Side-chain replacements in a nanobody against a phage protein

The starting design is a nanobody that sits against a largely helical surface of a phage protein from Bacillota, possibly a single domain of it. All structures and effects on binding described here are computed, and none has been measured.

Target: MEIQVDKTLNMVDKIVNNITVDLNDEMQRQILAGYIFGVLNGLAYEESVSALDVKAIMIRIAIEKLNYETKAATELVDFLIESTKKEFHPTMNAIIHRGISAYYLYLEEKYADIRTDFTDIITVIKSS

Starting nanobody: QVQLQESGGGLVQAGGSLRLSCAASGSISSNYSMGWYRQAPGKQRELVAVIVGRMTVYADSVKGRFTISRDNAKNTVYLQMDSLRPEDTAVYYCNAQKLLNPDDNYWGQGTQVTVSS

This is the structural model for those sequences.
């Protein structure tokens, strides 16, 4: 089944517009990238979207919404795909799974819960 | 260039405890995910636990028995292993991974943990 690009980009915009993130902080940008990739995987599961289509739109999102240059976006998405295996990168895997859950919060229009969830991730990773 | 040195392995009776340490040297930052993997003879290397900041991830098989912690001032990560079982017998490897850029992925040489029944 082909992904509906405009619907997917609008979903990502709604999520990003309801969270607080500093894209100049590389750690926050990486966490957001993993989170959004998780959201896309939730959508892809529910709508039977191919892994190839998920990869393509995630690269586009990284460039257009997260300010990655093309080469960096490709490398990021390859890393995120590998991180779907818990053993590869357990921390990013956990972030991706939080994003999968956030897709279902999005379907229920629970944007305040998404904001809280994302802020908690940032807080926990940055705390010493 | 990062070097990781494990210590604290050894022989222990089932139900006992051990504490592993991994000291990092070189240019390592607080945004590295640090932790432990293990490999038993004839098995694939498997996750044990990792930590970045206060975020921890555990393998299901060790959750509730093992506790990972980190002292950033000493660039050292610890694994407290309680209620040890014979199936915990393995070489334990320290690992440091940057949150992004998989090329910054470092391994220690390993330390043997043997749990006798």
């Amino acid at each position: 089944m082909e992904i509906q690009v405009d619907k997917t980009l609008n979903m990502v915009d709604k999520i990003v517009n309801n969270i607080t993130v500093d894209l100049n902080d590389e750690m926050q940008r990486q966490i957001l990238a993993g989170y959004i990739f998780g959201v896309l995987n939730g959508l892809a599961y529910e709508e039977s979207v191919s892994a190839l289509d998920v990869k393509a739109i995630m690269i586009r999102i990284a460039i257009e919404k997260l300010n990655y240059e093309t080469k960096a976006a490709t490398e990021l998405v390859d890393f995120l795909i590998e991180s779907t295996k818990k053993e590869f990168h357990p921390t990013m895997n956990a972030i991706i799974h939080r994003g999968i859950s956030a897709y279902y919060l999005y379907l229920e229009e629970k944007y305040a819960d998404i904001r809280t969830d994302f802020t908690d991730i940032i807080t926990v990773i940055k705390s010493s | 260039q990062v070097q990781l040195q494990e210590s604290g392995g050894g022989l222990v009776q089932a139900g006992g405890s051990l504490r592993l340490s991994c000291a990092a040297s070189g240019s390592i930052s607080s945004n590295y995910s640090m932790g432990w993997y293990r490999q038993a003879p004839g098995k694939q290397r498997e996750l044990v636990a990792v930590i970045v900041g206060r975020m921890t991830v555990y393998a299901d098989s060790v959750k509730g028995r093992f506790t990972i912690s980190r002292d950033n001032a000493k660039n050292t990560v610890y694994l407290q292993m309680d209620s040890l079982r014979p199936e915990d017998t393995a070489v334990y490897y320290c690992n440091a991974q940057k949150l992004l850029n998989p090329d910054d992925n470092y391994w220690g040489q390993g330390t043997q943990v043997t749990v006798s029944s």

Residues are numbered sequentially along each chain, without an antibody numbering scheme. The nanobody's CDR2 lies across target P90, T91, V124 and I125, while CDR3 reaches target Q30, F79, H89 and M92. CDR1 touches target M27 and T91, and the framework meets target K86, E87 and P90. Each trial alters the incumbent, the best design so far.

Trial 1 replaces R with H at position 54, in CDR2, and predicted affinity decreases. Both residues make a backbone hydrogen bond to target V124, but the shorter histidine loses arginine's packing against target S127. Framework L47 also loses its backbone bond to target E87.

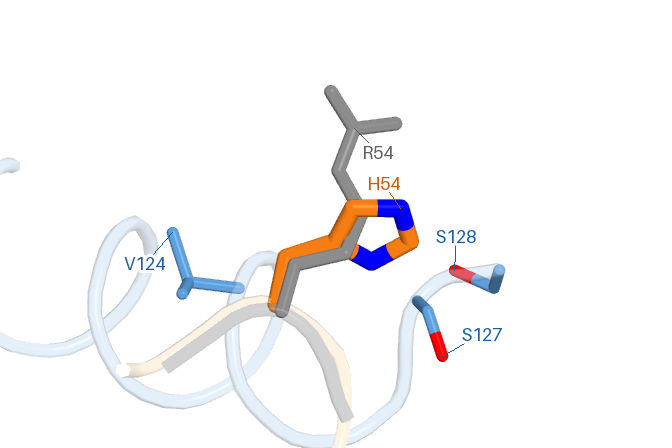
R to H at position 54 near target V124, S127 and S128, with the old side chain gray, the new one orange and target residues blue. Only one of the repeated predictions is pictured each time, with dashes for its possible hydrogen bonds; the description keeps to bonds found in a majority of the models.

Trial 2 changes M to F at position 55, in CDR2, and the predicted effect is positive. Methionine touches target V124 and I125, while phenylalanine extends the contact to T91 and A94. The broad ring probably covers this mostly nonpolar patch more fully. This variant becomes the incumbent.

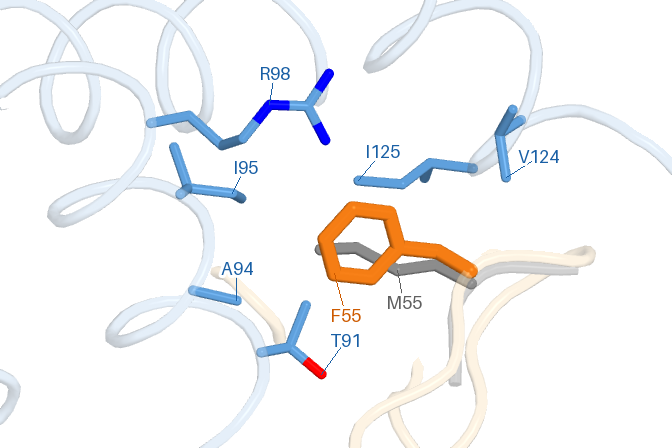
M to F at position 55, with target T91, A94, V124 and I125.

Trial 3, F to L at position 55, gives a poorer predicted binder. Leucine retains target I125 but gives up T91, A94 and V124, suggesting that it is too small to span the patch in this setting. F55 stays.

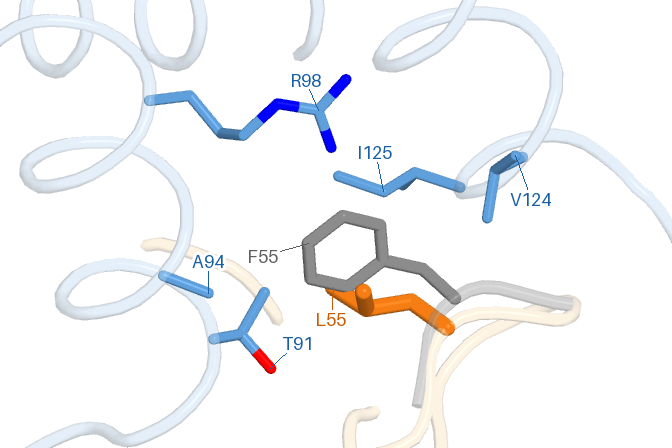
F to L at position 55, with target T91, A94, V124 and I125.

Trial 4 combines G to A at position 53, F to L at 55 and Y to D at 58, all in CDR2. Predicted affinity decreases sharply, and no reliable binding arrangement emerges. In the incumbent, G53 grazes target V124, I125 and S127, and the backbone of Y58 bonds to target K86. L55 is unfavorable alone, but each replacement's share of this larger loss is unknown.

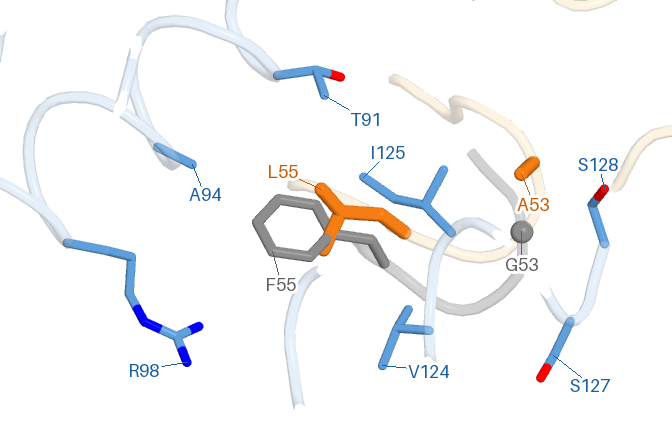
F to L at position 55 and G to A at 53, near target V124, I125 and S127.

Trial 5 makes V to L at position 52, F to L at 55 and, in CDR3, L to S at 100. The result is expected to be a stronger binder, and all three replacements are carried forward. L52 keeps valine's contacts with target T91 and I125, and L55 touches the same pair while giving up A94 and V124. Like the leucine before it, S100 packs against and hydrogen-bonds to target Q30, though the bond now uses its side chain, and it also touches F79. The binder's L99 gains target I95. Since L55 alone is unfavorable, the gain probably comes from the other replacements or from the combination.

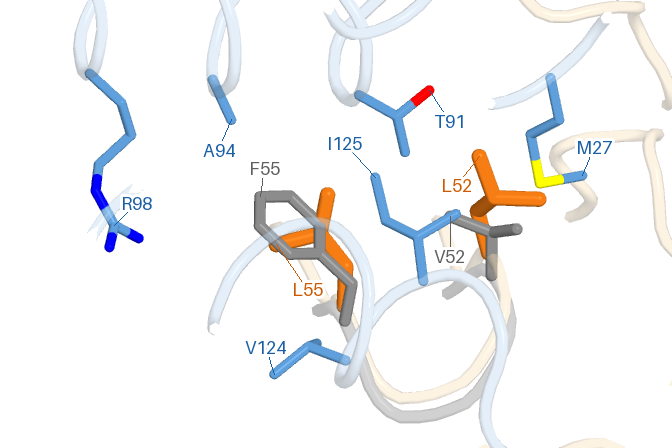
F to L at position 55 and V to L at 52, with target T91, A94 and I125.

Trial 6 brings L to V at position 52, G to I at 53 and, in CDR3, P to L at 102. The predicted effect is strongly negative, and the model cannot place the nanobody with confidence. The incumbent's L52 lies against target T91 and I125, and its P102 against target F79. A branched side chain may crowd the loop at G53, though this trial cannot isolate that.

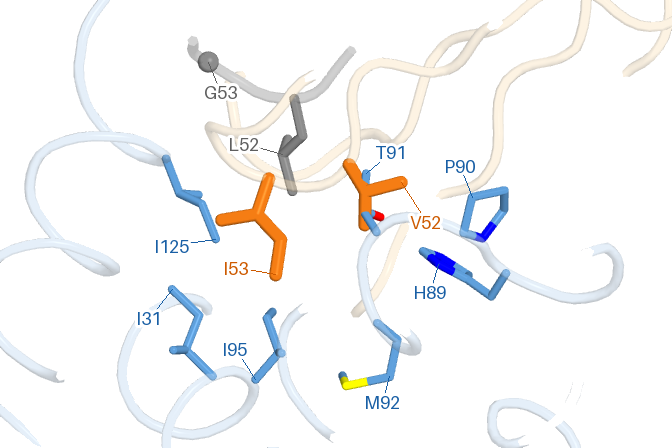
G to I at position 53 and L to V at 52, overlaid on the earlier pose near target P90, T91 and I125.

Trial 7 changes V to K at position 57, in CDR2, giving a much poorer predicted binder with no dependable placement. Valine rests on the nonpolar ring of target P90. Lysine's length and positive charge plausibly suit that spot badly, especially with target K86 nearby.

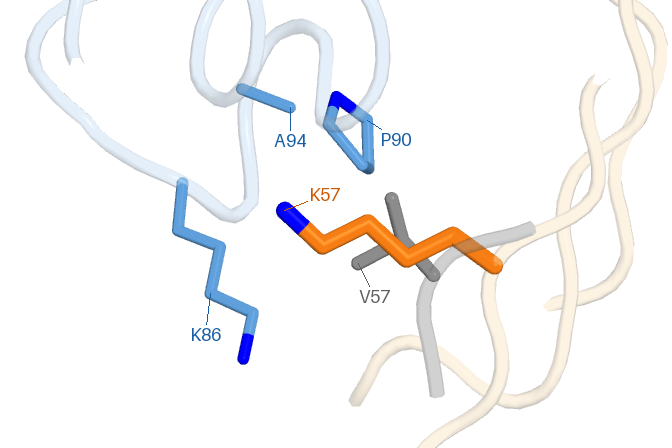
V to K at position 57, with target K86, P90 and A94.

Trial 8 replaces N with Q at position 31, in CDR1, and predicted affinity is essentially unchanged. Either amide packs against target M27, so the extra methylene appears to add little. The binder's S100 loses touch with target F79, and the incumbent keeps N31.

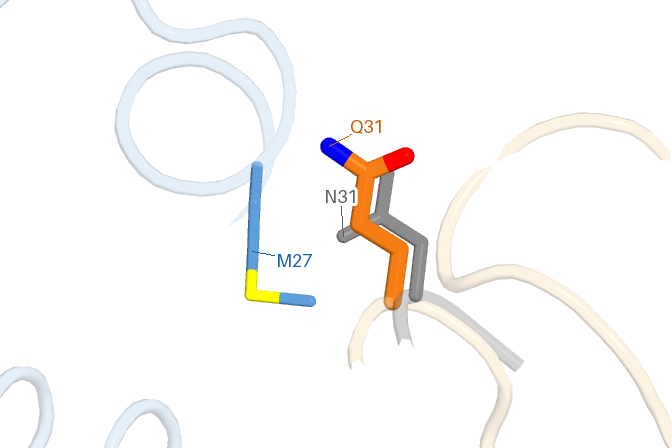
N to Q at position 31, beside target M27.

Trial 9 combines S to M at position 30 in CDR1, V to L at 57 and L to Y at 99 in CDR3. Predicted affinity decreases greatly, leaving no credible model of the complex. Beforehand, S30 only brushes target M27, V57 rests on target P90, and L99 nestles among target Q30, I31, M92 and I95. All three side chains grow, so crowding is plausible, but its source is uncertain.

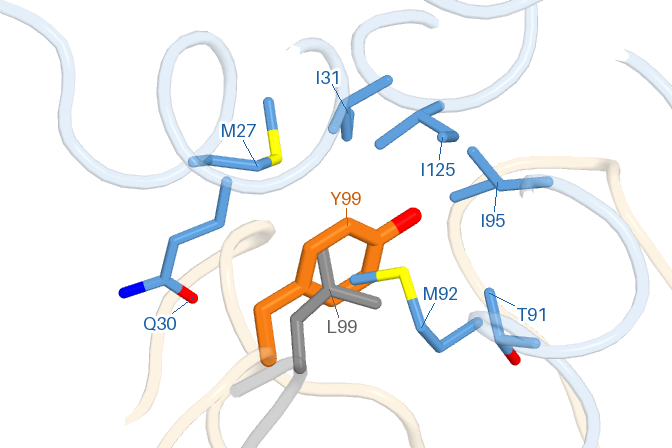
L to Y at position 99, among target Q30, I31, M92 and I95.

Trial 10 pairs S to F at position 33, in CDR1, with L to Y at 99. This variant is expected to be a far weaker binder, and its position on the target is unresolved. Phenylalanine cannot supply the serine's hydrogen bond to target T91, and tyrosine may overfill the leucine's site. Either could be responsible.

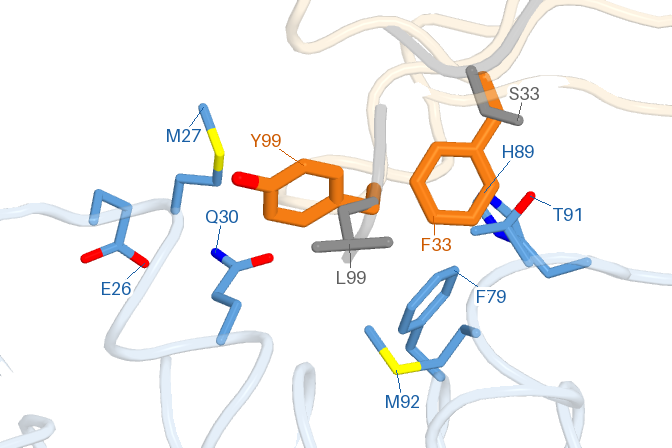
L to Y at position 99 and S to F at 33, near target Q30, T91 and M92.

Trial 11 changes L to Y at position 52, and the predicted effect is large and negative. Tyrosine still touches target T91 and I125, but the binder's N31 loses target M27 and its L55 loses T91. The bulkier ring seems to keep its own contacts at its neighbors' expense.

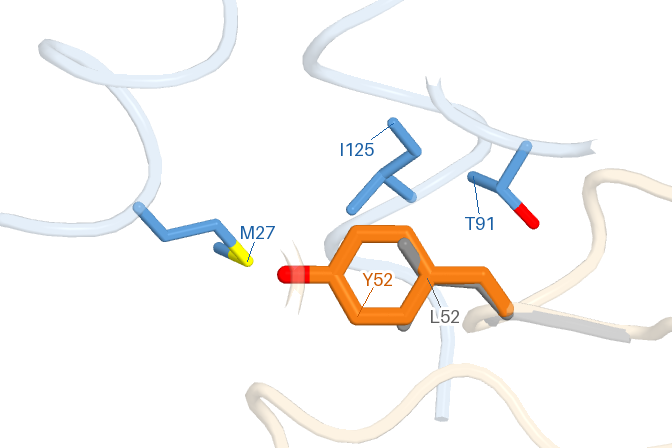
L to Y at position 52, with target M27, T91 and I125.

Trial 12 makes G to P at position 53 and R to V at 54, producing a much poorer predicted binder that cannot be positioned reliably. Proline restricts the backbone where glycine leaves it free, and valine lacks the reach of arginine, which packs against target S127. Together they may disrupt the backbone pairing of position 54 with target V124.

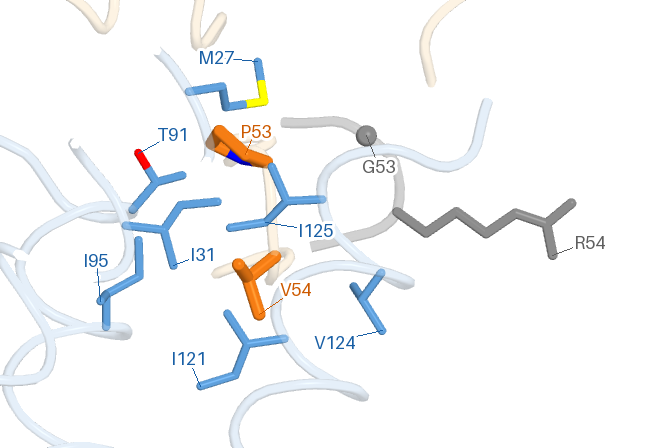
R to V at position 54 and G to P at 53, overlaid on the earlier pose near target V124 and I125.

Trial 13 pairs V to A at position 50, in CDR2, with P to L at 102, and predicted affinity increases. Alanine keeps valine's contact with target P90, while leucine adds target F88 to proline's contact with F79. The binder's L55 gains target A94, and its V57 gains T91. The smaller A50 may let CDR2 settle closer, and leucine is a natural partner for aromatic rings, but the contributions cannot be separated. Both pass into the new incumbent.

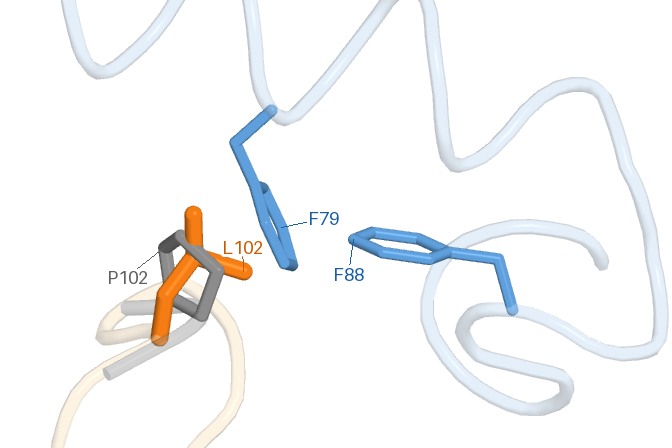
P to L at position 102, with target F79 and F88.

Trial 14 applies S to F at position 33 and L to Y at 99, and the predicted effect is strongly negative. As in trial 10, no trustworthy arrangement is found. The serine being replaced now packs against target T91 as well as bonding to it, and L99 still fills its mostly nonpolar site. The new background evidently does not accommodate this pair of rings either.

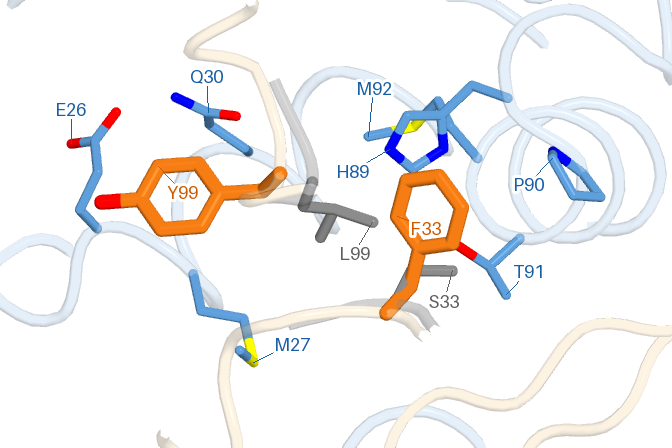
L to Y at position 99 and S to F at 33, near target Q30, H89, T91 and M92.

Trial 15 changes A to V at position 50 and L to V at 52, and the variant is expected to be a much weaker binder. V50 still touches target P90, and V52 still touches T91 and I125. Around them, the binder's L99 gains target T91, but S33 loses its packing there and L55 loses both T91 and A94. With L102 still present, the result suggests that A50, L52 or both help seat the neighboring side chains.

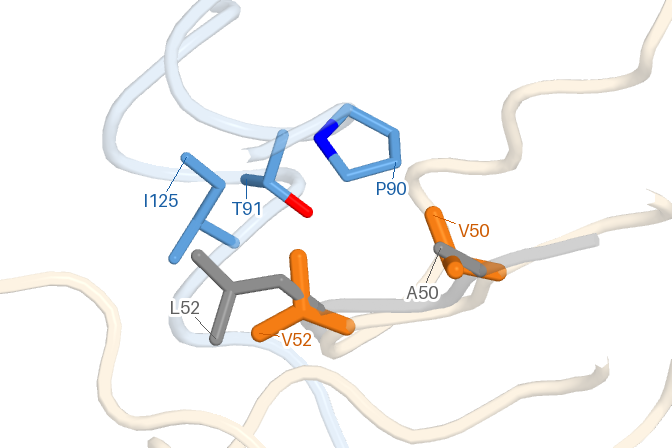
L to V at position 52 and A to V at 50, with target P90, T91 and I125.

Trial 16 combines R to Y at position 54, A to V at 59 in CDR2 and L to D at 99. Predicted affinity decreases steeply, and the binding geometry is left uncertain. The incumbent's R54 now hydrogen-bonds to target S127 as well as V124, while A59 scarcely meets target K86. Burying aspartate's charge beside target I31, M92 and I95 would probably be costly, though it is not tested alone.

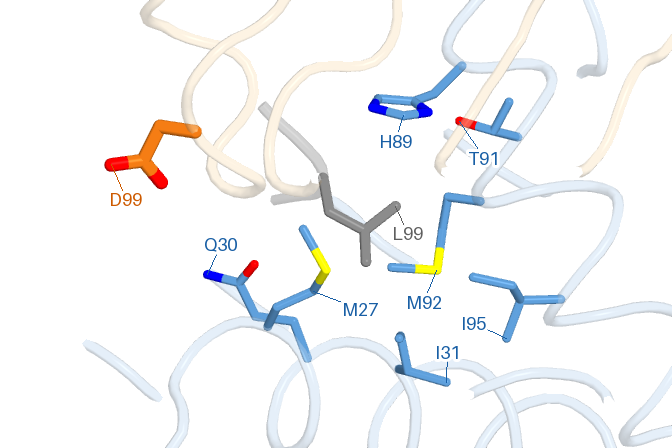
L to D at position 99, overlaid on the earlier pose among target Q30, I31, M92 and I95.

Trial 17 makes L to F at position 52, L to F at 55 and S to A at 100, yielding a far poorer predicted binder. F52 adds target M27 and F55 adds target V124, while A100 keeps serine's packing but lacks its hydrogen bond to target Q30. The binder's N31 loses target M27, and its S33 and V57 lose packing against T91. The pattern resembles that of Y52, hinting that a ring at 52 displaces its neighbors, although the missing bond may also matter.

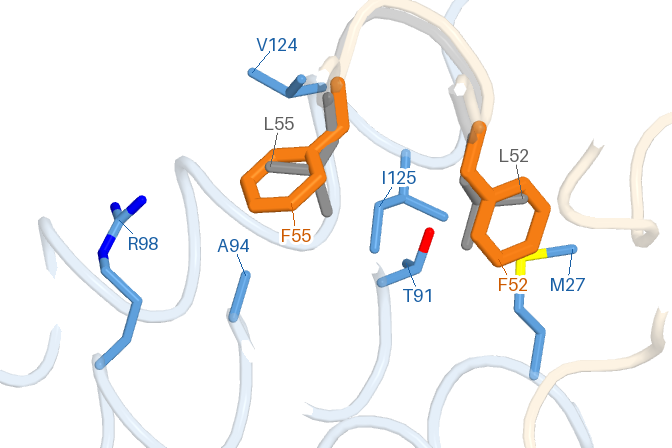
L to F at positions 52 and 55, with target M27, T91, V124 and I125.

The best design overall is that of trial 13, which differs from the start by A50, L52, L55, S100 and L102. Its interface is modelled with confidence, and it is expected to be a far stronger binder than the starting nanobody.

Final nanobody: QVQLQESGGGLVQAGGSLRLSCAASGSISSNYSMGWYRQAPGKQRELVAAILGRLTVYADSVKGRFTISRDNAKNTVYLQMDSLRPEDTAVYYCNAQKLSNLDDNYWGQGTQVTVSS

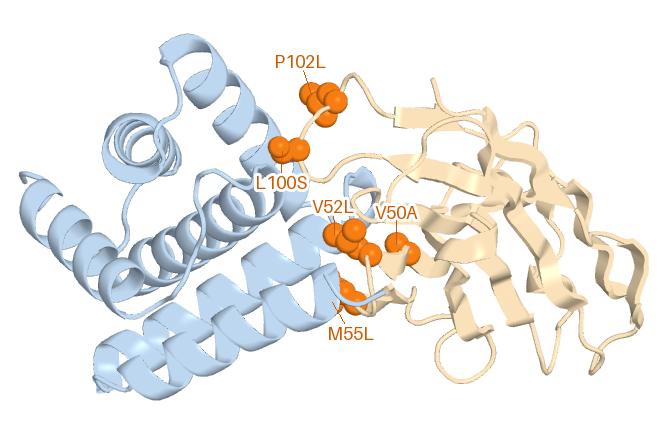
The final complex, with the target pale blue, the nanobody pale orange and the side chains that differ from the start as orange spheres.

Against this target, the predictions favor compact nonpolar side chains around target P90, T91 and I125, supplied by the binder's A50, L52, L55 and V57. Phenylalanine is preferred at 55 alongside V52, but the best combination uses leucine at both. In CDR3, the favored design sets L99 against target I31, M92 and I95, and L102 against target F79 and F88. Its polar anchors are S33 to target T91, S100 to target Q30, and the long R54 to target V124 and S127, with further bonds from Y37, Y58 and K98 to target E87, K86 and H89, respectively.

The predictions argue against tyrosine at 52, lysine at 57 and histidine at 54. Less directly, because these changes occur only in combinations, they discourage replacing G53, putting a ring at 33, and putting a ring or a charge at 99. Extra bulk appears to help only where neighboring residues can keep their own contacts.